The target was 5-carboxymethyl-2-hydroxymuconate isomerase from Rhodobacterales.

Target sequence: MPNVKLFIDQTQYGQVEQGVSALLPELRDLLCRTLSVGPGACQIAVMPVMGLPDQPPINVEMQLMPKDGRTPDMLRQAGMDLRACLHAATGLHVAVRISALDPASYIALK

Starting minibinder: GPLSPEEAERRRRRAIAAIVLRALRARHPNPKSSPEIYERFYRLLRSQGVPEDEAREFVEEVKAGS

Structure prediction before any mutation:
Amino acid sequence: MPNVKLFIDQTQYGQVEQGVSALLPELRDLLCRTLSVGPGACQIAVMPVMGLPDQPPINVEMQLMPKDGRTPDMLRQAGMDLRACLHAATGLHVAVRISALDPASYIALK
Amino acid sequence: GPLSPEEAERRRRRAIAAIVLRALRARHPNPKSSPEIYERFYRLLRSQGVPEDEAREFVEEVKAGS
Repeated sequence: MPNVKLFIDQTQYGQVEQGVSALLPELRDLLCRTLSVGPGACQIAVMPVMGLPDQPPINVEMQLMPKDGRTPDMLRQAGMDLRACLHAATGLHVAVRISALDPASYIALK
Repeated sequence: GPLSPEEAERRRRRAIAAIVLRALRARHPNPKSSPEIYERFYRLLRSQGVPEDEAREFVEEVKAGS
């Protein structure tokens, strides 16, 4: 199950909140299509955070299980798509980090 | 029949382009007549790795459809 967290610098959050909120359904659709999962399998949350002013104001973390077809190239493209959409909606610098969960140890109670 | 890998990738890029364009237009006070939207759209497509000729084609297609 893909789990996406959008951390947005608190000083910018009010200016971009509406645009990001309006984008969320399309981002979920995009990720579900890219990762071949149903709509309820992709979780996206947006959180304001305190950060340093010289760092990207938007940081995206995506965690997901390894799966056949989730190649590094496909995940890189998914990250680039997220970055492009969020930058278009906000005008802010977006950094994206994607990591695979370990099936031997990961537990999700949904 | 099933789409070639090249056509499947083109369809994926079009889907992203539509989201990007809508997001850019929503931020702009005069979205229909602003050449800045299309320049930003072009630059975003290029940053995604879209080839120059394909990115220009997408921009012209979007202009013609608006």

All structures and outcomes here were computed rather than measured, so real binding may differ.

## Design 1: position 19

Swapping binder Ile19 to Thr greatly reduced predicted binding. Ile19, on the binder's first helix, had rested against the target's Glu26 and Cys85, whereas the variant could not be placed reliably. Thr is smaller and more polar, so it probably covered that patch poorly.

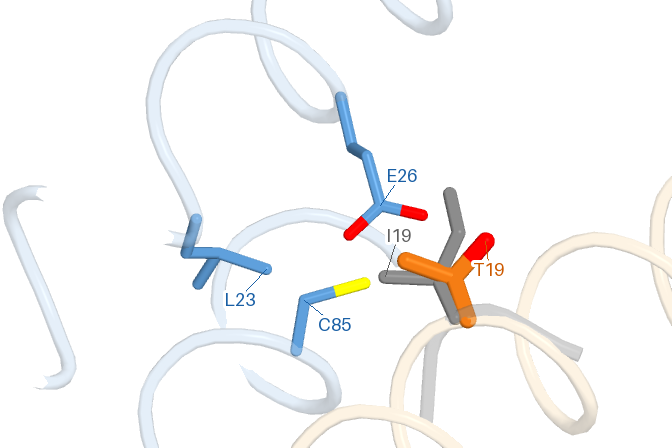
Ile19 to Thr, overlaid on the earlier pose near target Leu23, Glu26 and Cys85, with the old side chain gray, the new one orange and target residues blue. Each close-up shows one of several predicted models, with close polar atoms joined by dashes; some don't hold up in repeat predictions, and the text doesn't count them.

## Design 2: position 24

With Leu24 to Ile, also on the first helix, the binder ranked far lower. Leu24 had touched the target's Ala88, and the swap left no dependable model of the complex. Both side chains are hydrophobic and equal in size, so shape may have mattered, but the contacts did not explain so large a drop.

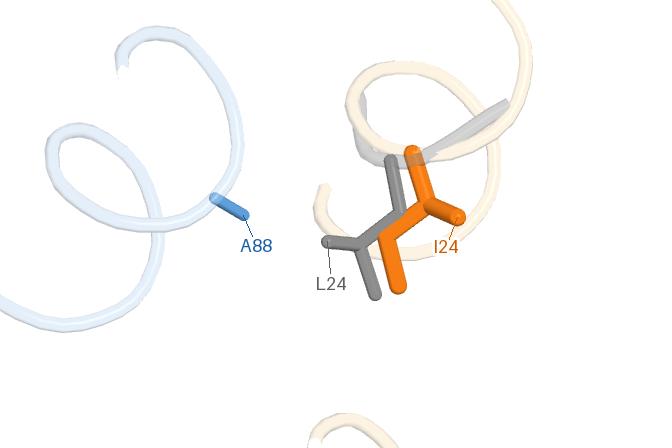
Leu24 to Ile beside target Ala88.

## Design 3: position 27

Changing binder Arg27 to Tyr sharply reduced predicted binding. Arg27 had hydrogen-bonded to the backbone of target Ala88 and lain against Ala89 and Thr90, at the end of a helix. The variant's placement was uncertain. Exposed backbone carbonyls at such helix ends suit a flexible, positively charged donor, which a rigid, neutral ring probably could not replace.

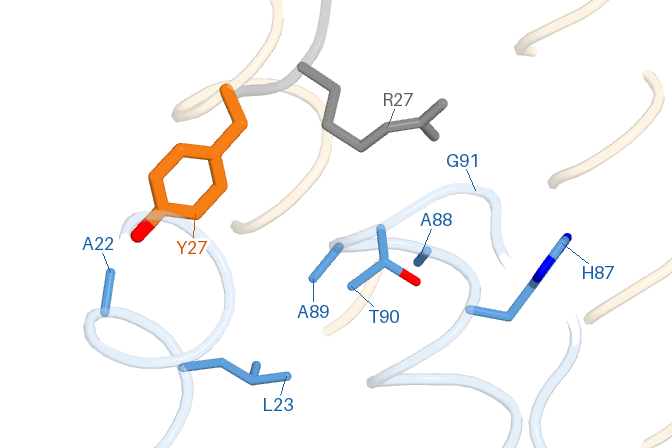
Arg27 to Tyr, overlaid on the earlier pose near target Ala88, Ala89 and Thr90.

## Design 4: position 44

Leu44 to Ile, on the binder's second helix, improved predicted binding and gave the best design so far. Leu had reached only the target's Ala88, while Ile also met Ala84 and His87. Branching closer to the backbone apparently fitted this stretch of target helix more snugly.

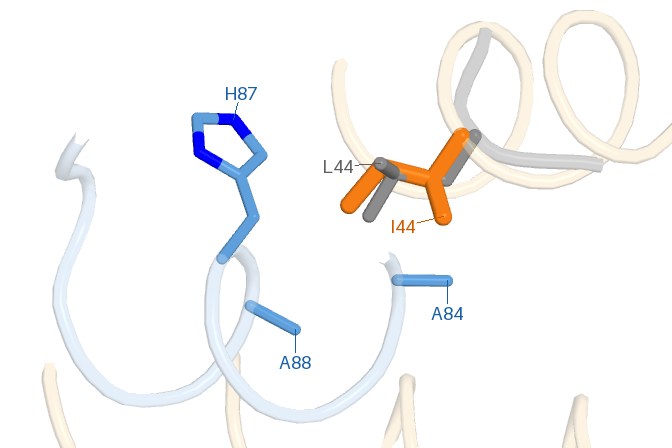
Leu44 to Ile with target Ala84, His87 and Ala88.

## Design 5: positions 47 and 48

The binder ranked higher with Ser47 to Asp and Gln48 to Arg together, and both second-helix swaps were kept. Gln48 had touched the target's Met80 and Ala84 and hydrogen-bonded to Asp81. Arg48 stayed against those residues, formed a salt bridge with Asp81 and added a hydrogen bond to target Gln77. Ser47 had only grazed target Met80, and Asp47 grazed both Met80 and Arg83. The new charge pair was a plausible source of the gain, but neither swap was tested alone.

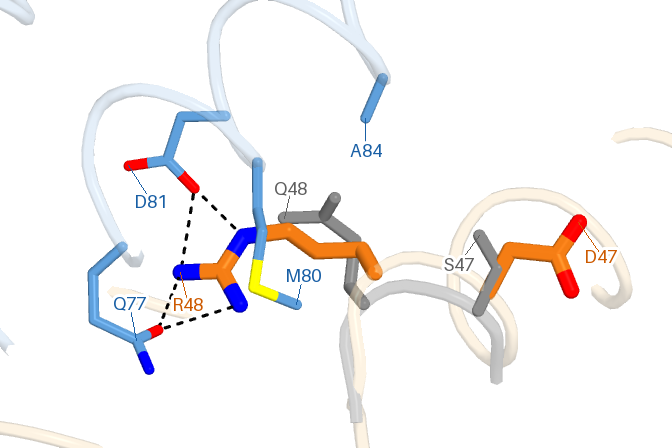
Gln48 to Arg and Ser47 to Asp, with target Gln77, Met80, Asp81 and Ala84.

## Design 6: position 27

Arg27 to Gln ranked lower than the best design so far. Gln hydrogen-bonded to the backbone of target Ala88 and Ala89 but lost touch with Thr90, and elsewhere binder Arg12 lost its salt bridge to target Asp81. Taken with the Tyr result, this suggested that Arg's reach and charge mattered beyond simply donating a hydrogen bond.

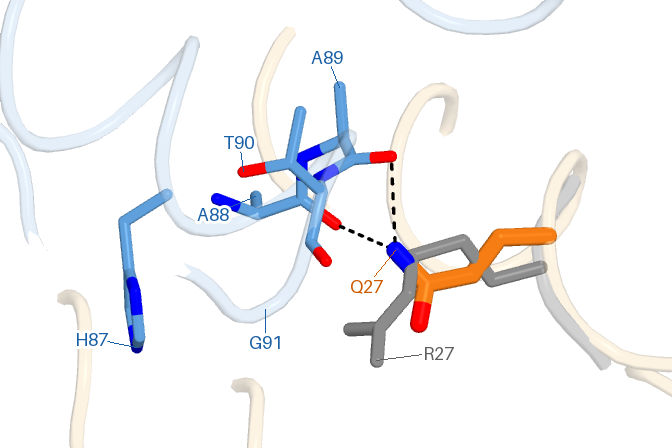
Arg27 to Gln near target Ala88, Ala89 and Thr90.

## Design 7: positions 19 and 22

Predicted binding was much reduced when binder Ile19 and Arg22 both became Glu. Ile19 had covered the target's Glu26 and Cys85, and Arg22 had formed a salt bridge with Glu26. No convincing complex emerged. Placing negative charges beside that glutamate probably caused repulsion, though the effects of the swaps could not be separated.

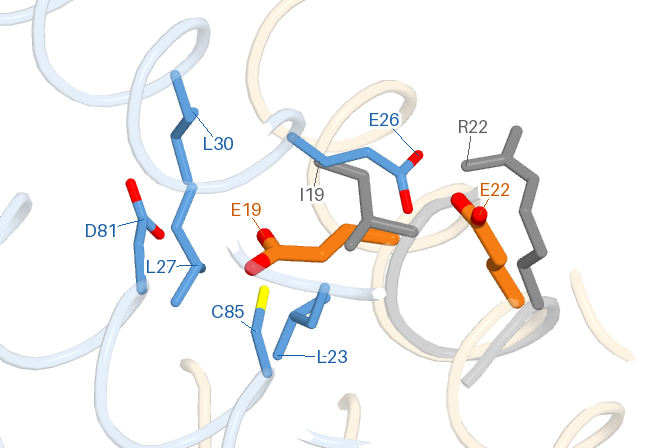
Ile19 to Glu and Arg22 to Glu, overlaid on the earlier pose near target Glu26, Leu30 and Cys85.

## Design 8: position 12

Swapping Arg12 to His on the binder's first helix improved predicted binding, making this the best design so far. A hydrogen bond to target Asp81 replaced the salt bridge. That trade did not obviously explain the gain. With binder Arg48 already paired to Asp81, a compact, mostly neutral partner may have suited the site better than another positive charge.

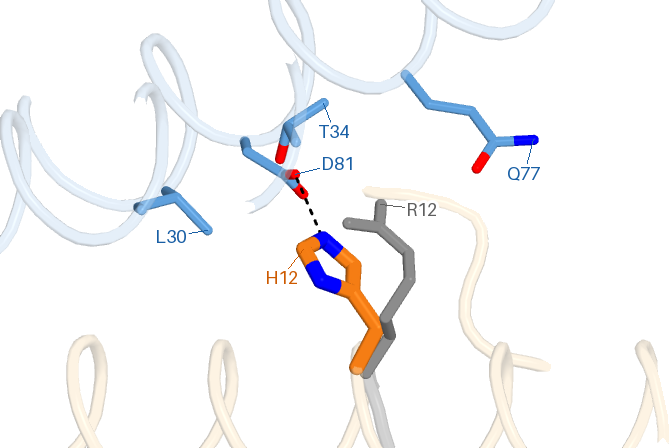
Arg12 to His among target Leu30, Thr34, Gln77 and Asp81.

## Design 9: position 16

Ile16 to Leu left predicted binding essentially unchanged and was not kept. On the first helix, Ile16 had contacted the target's Leu30 and Asp81. Leu retained only Asp81, but binder His12 and Ile19 now touched Leu30, which may have compensated.

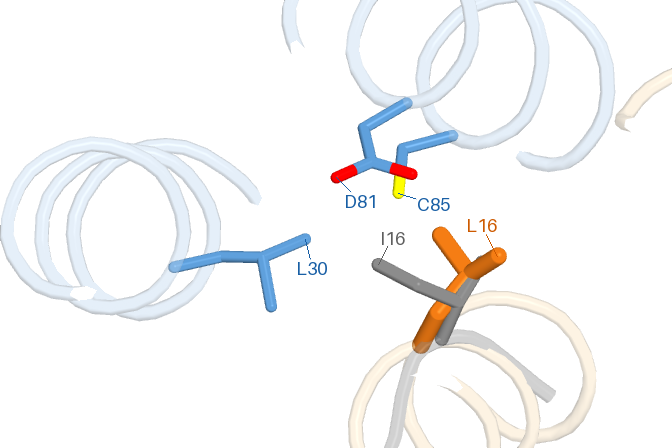
Ile16 to Leu near target Leu30, Asp81 and Cys85.

## Design 10: position 44

With Ile44 to Tyr, the binder ranked far lower. Tyr still touched the target's Ala84 but lost His87 and Ala88, and binder Arg48 no longer lay snugly against target Asp81 and Ala84. The ring was probably too bulky to let the second helix sit close.

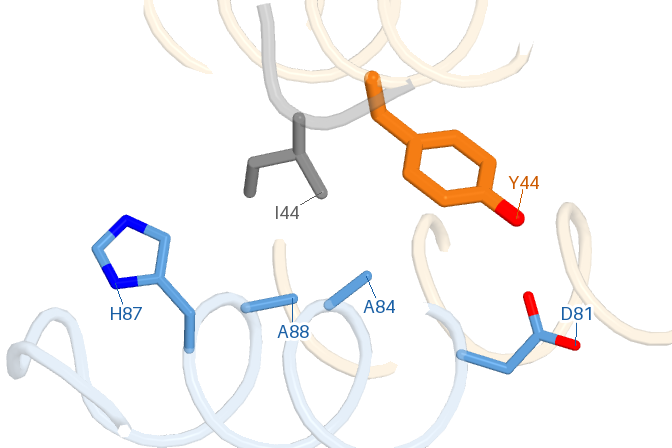
Ile44 to Tyr with target Asp81, Ala84, His87 and Ala88.

## Design 11: position 24

Leu24 to Val ranked about level with the best design so far, so Leu stayed. Val still touched target Ala88, although binder Val20 lost contact with target Ala84 and Cys85, and binder Arg27 lost its hydrogen bond to the Ala88 backbone. Since Val branches near the backbone as Ile does, branching alone could not explain the earlier Ile result, which also came from a binder without the three later improvements.

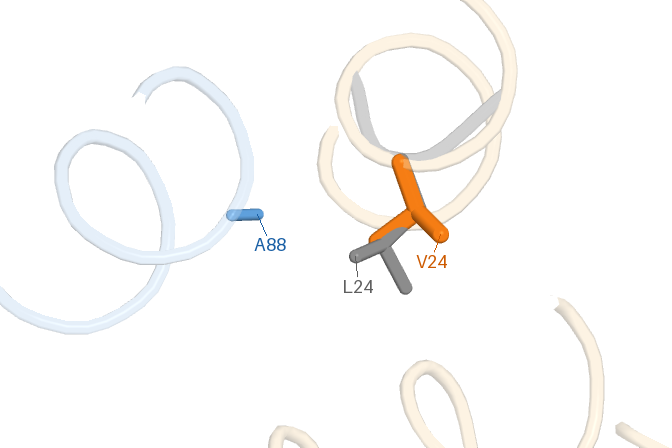
Leu24 to Val beside target Ala88.

## Design 12: position 20

Replacing binder Val20 with Trp greatly reduced predicted binding. From the first helix, Val had nestled against the target's Ala84, Cys85 and Ala88, and the Trp variant had no trustworthy docked position. Such small target side chains allow helices to approach closely, probably leaving no room for an indole ring.

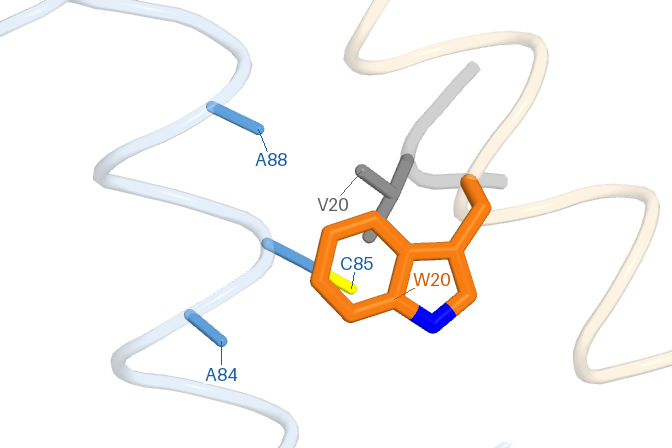
Val20 to Trp with target Ala84, Cys85 and Ala88.

## Design 13: positions 24 and 44

Combining Leu24 to Ala with Ile44 to Val made the binder rank much lower. Both original residues had touched target Ala88, with Ile44 also reaching Ala84 and His87. The variant's binding mode was unresolved. Shrinking both probably removed too much hydrophobic surface around Ala88, though either swap might have been mainly responsible.

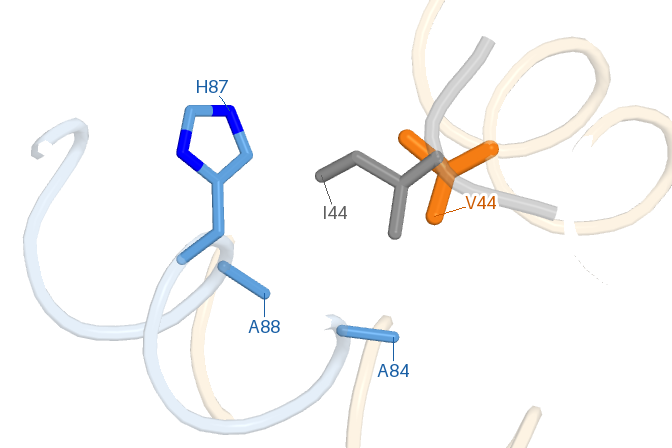
Ile44 to Val near target Ala84, His87 and Ala88.

## Design 14: positions 20 and 22

Val20 to Asn together with Arg22 to Tyr left predicted binding far reduced. Val20 had covered the target's Ala84, Cys85 and Ala88, while Arg22 had lain against target Glu26 in a salt bridge. The new complex was too uncertain to interpret. Asn brought a polar amide to a nonpolar patch and Tyr removed the positive charge, so either could have hurt.

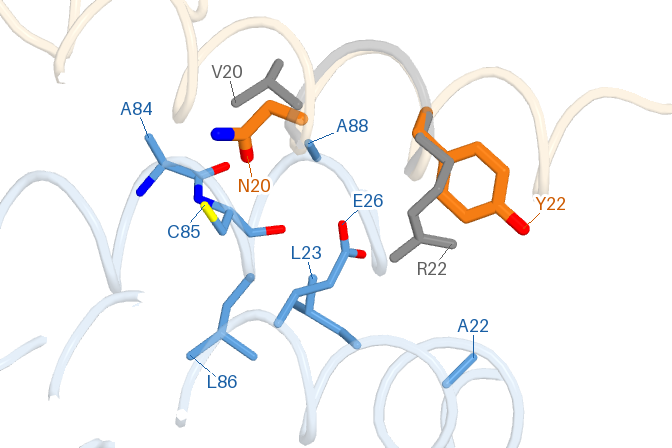
Arg22 to Tyr and Val20 to Asn, overlaid on the earlier pose near target Glu26, Ala84, Cys85 and Ala88.

## Design 15: positions 16 and 19

The binder carrying Ile16 to Glu and Ile19 to Ala ranked far lower. Ile16 had met the target's Leu30 and Asp81, and Ile19 its Glu26 and Cys85. No reliable arrangement was found for the variant. Glu16 may have repelled Asp81 and Ala19 may have left a gap, but their contributions were not isolated.

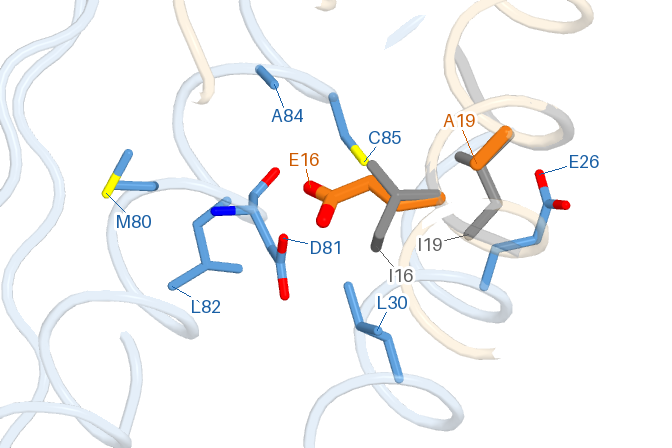
Ile19 to Ala and Ile16 to Glu, overlaid on the earlier pose near target Glu26, Leu30, Asp81 and Cys85.

## Design 16: position 9

Predicted binding was about the same after Glu9 to Gln, which was not retained. Glu9, early in the binder's first helix, had made no consistent target contact, and Gln only brushed target Gln77. The position seemed too peripheral for its charge to matter much.

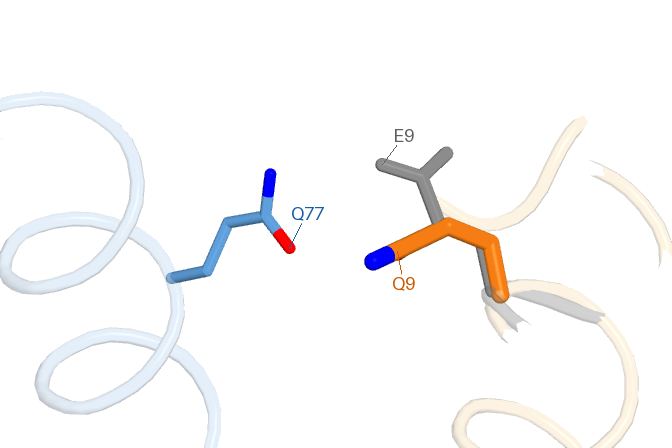
Glu9 to Gln near target Gln77.

## Design 17: position 15

Ala15 to Leu made no clear difference to the ranking and was not carried forward. Ala15, on the first helix, had just skimmed the target's Arg33, while Leu made fuller contact. Covering a flexible, charged side chain at the interface edge probably offered little benefit.

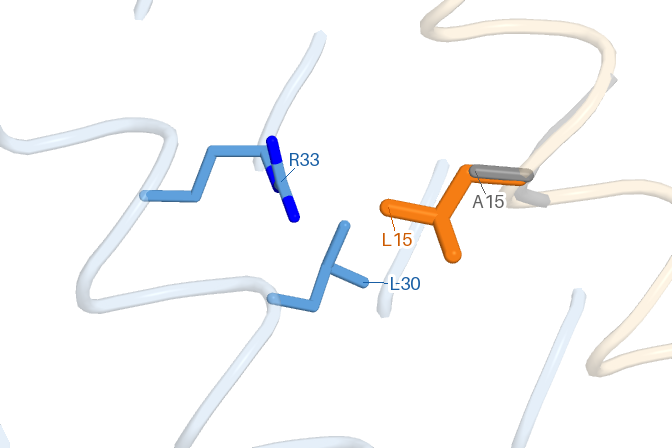
Ala15 to Leu near target Leu30 and Arg33.

## What the predictions favored

The best overall was design 8, which combined Leu44 to Ile, Ser47 to Asp, Gln48 to Arg and Arg12 to His. It ranked far higher than the starting binder and had a confidently modelled interface.

Final sequence: GPLSPEEAERRHRRAIAAIVLRALRARHPNPKSSPEIYERFYRILRDRGVPEDEAREFVEEVKAGS

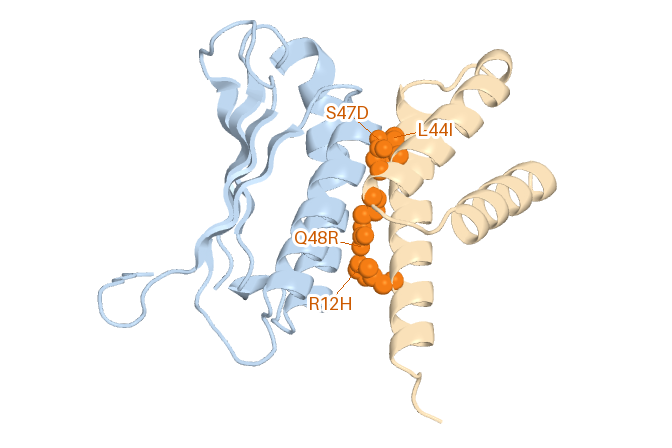
The final complex, with the target pale blue, the binder pale orange and side chains that differ from the start as orange spheres.

The predictions favored closely fitting aliphatic side chains against the target helix bearing Ala84, Cys85 and Ala88. Binder Val20, Ala23, Leu24 and Ile44 covered this surface, while Ile16 and Ile19 extended the contact toward target Leu30 and Glu26. Leu was tolerated at binder position 16 and Val at 24, but shape mattered: Ile outranked Leu at 44 and fell far below it at 24.

Around that core, the favored binder offered Arg22 to target Glu26, His12 and Arg48 to target Asp81, and Arg27 to the backbone of target Ala88. Binder positions 9 and 15 showed little preference in the swaps tried.

The predictions argued against large aromatics at binder positions 20 and 44, Thr at 19, and giving up Arg27. Less directly, the paired swaps warned against putting acids near target Glu26 or Asp81, and against making the binder's hydrophobic contact residues smaller or more polar.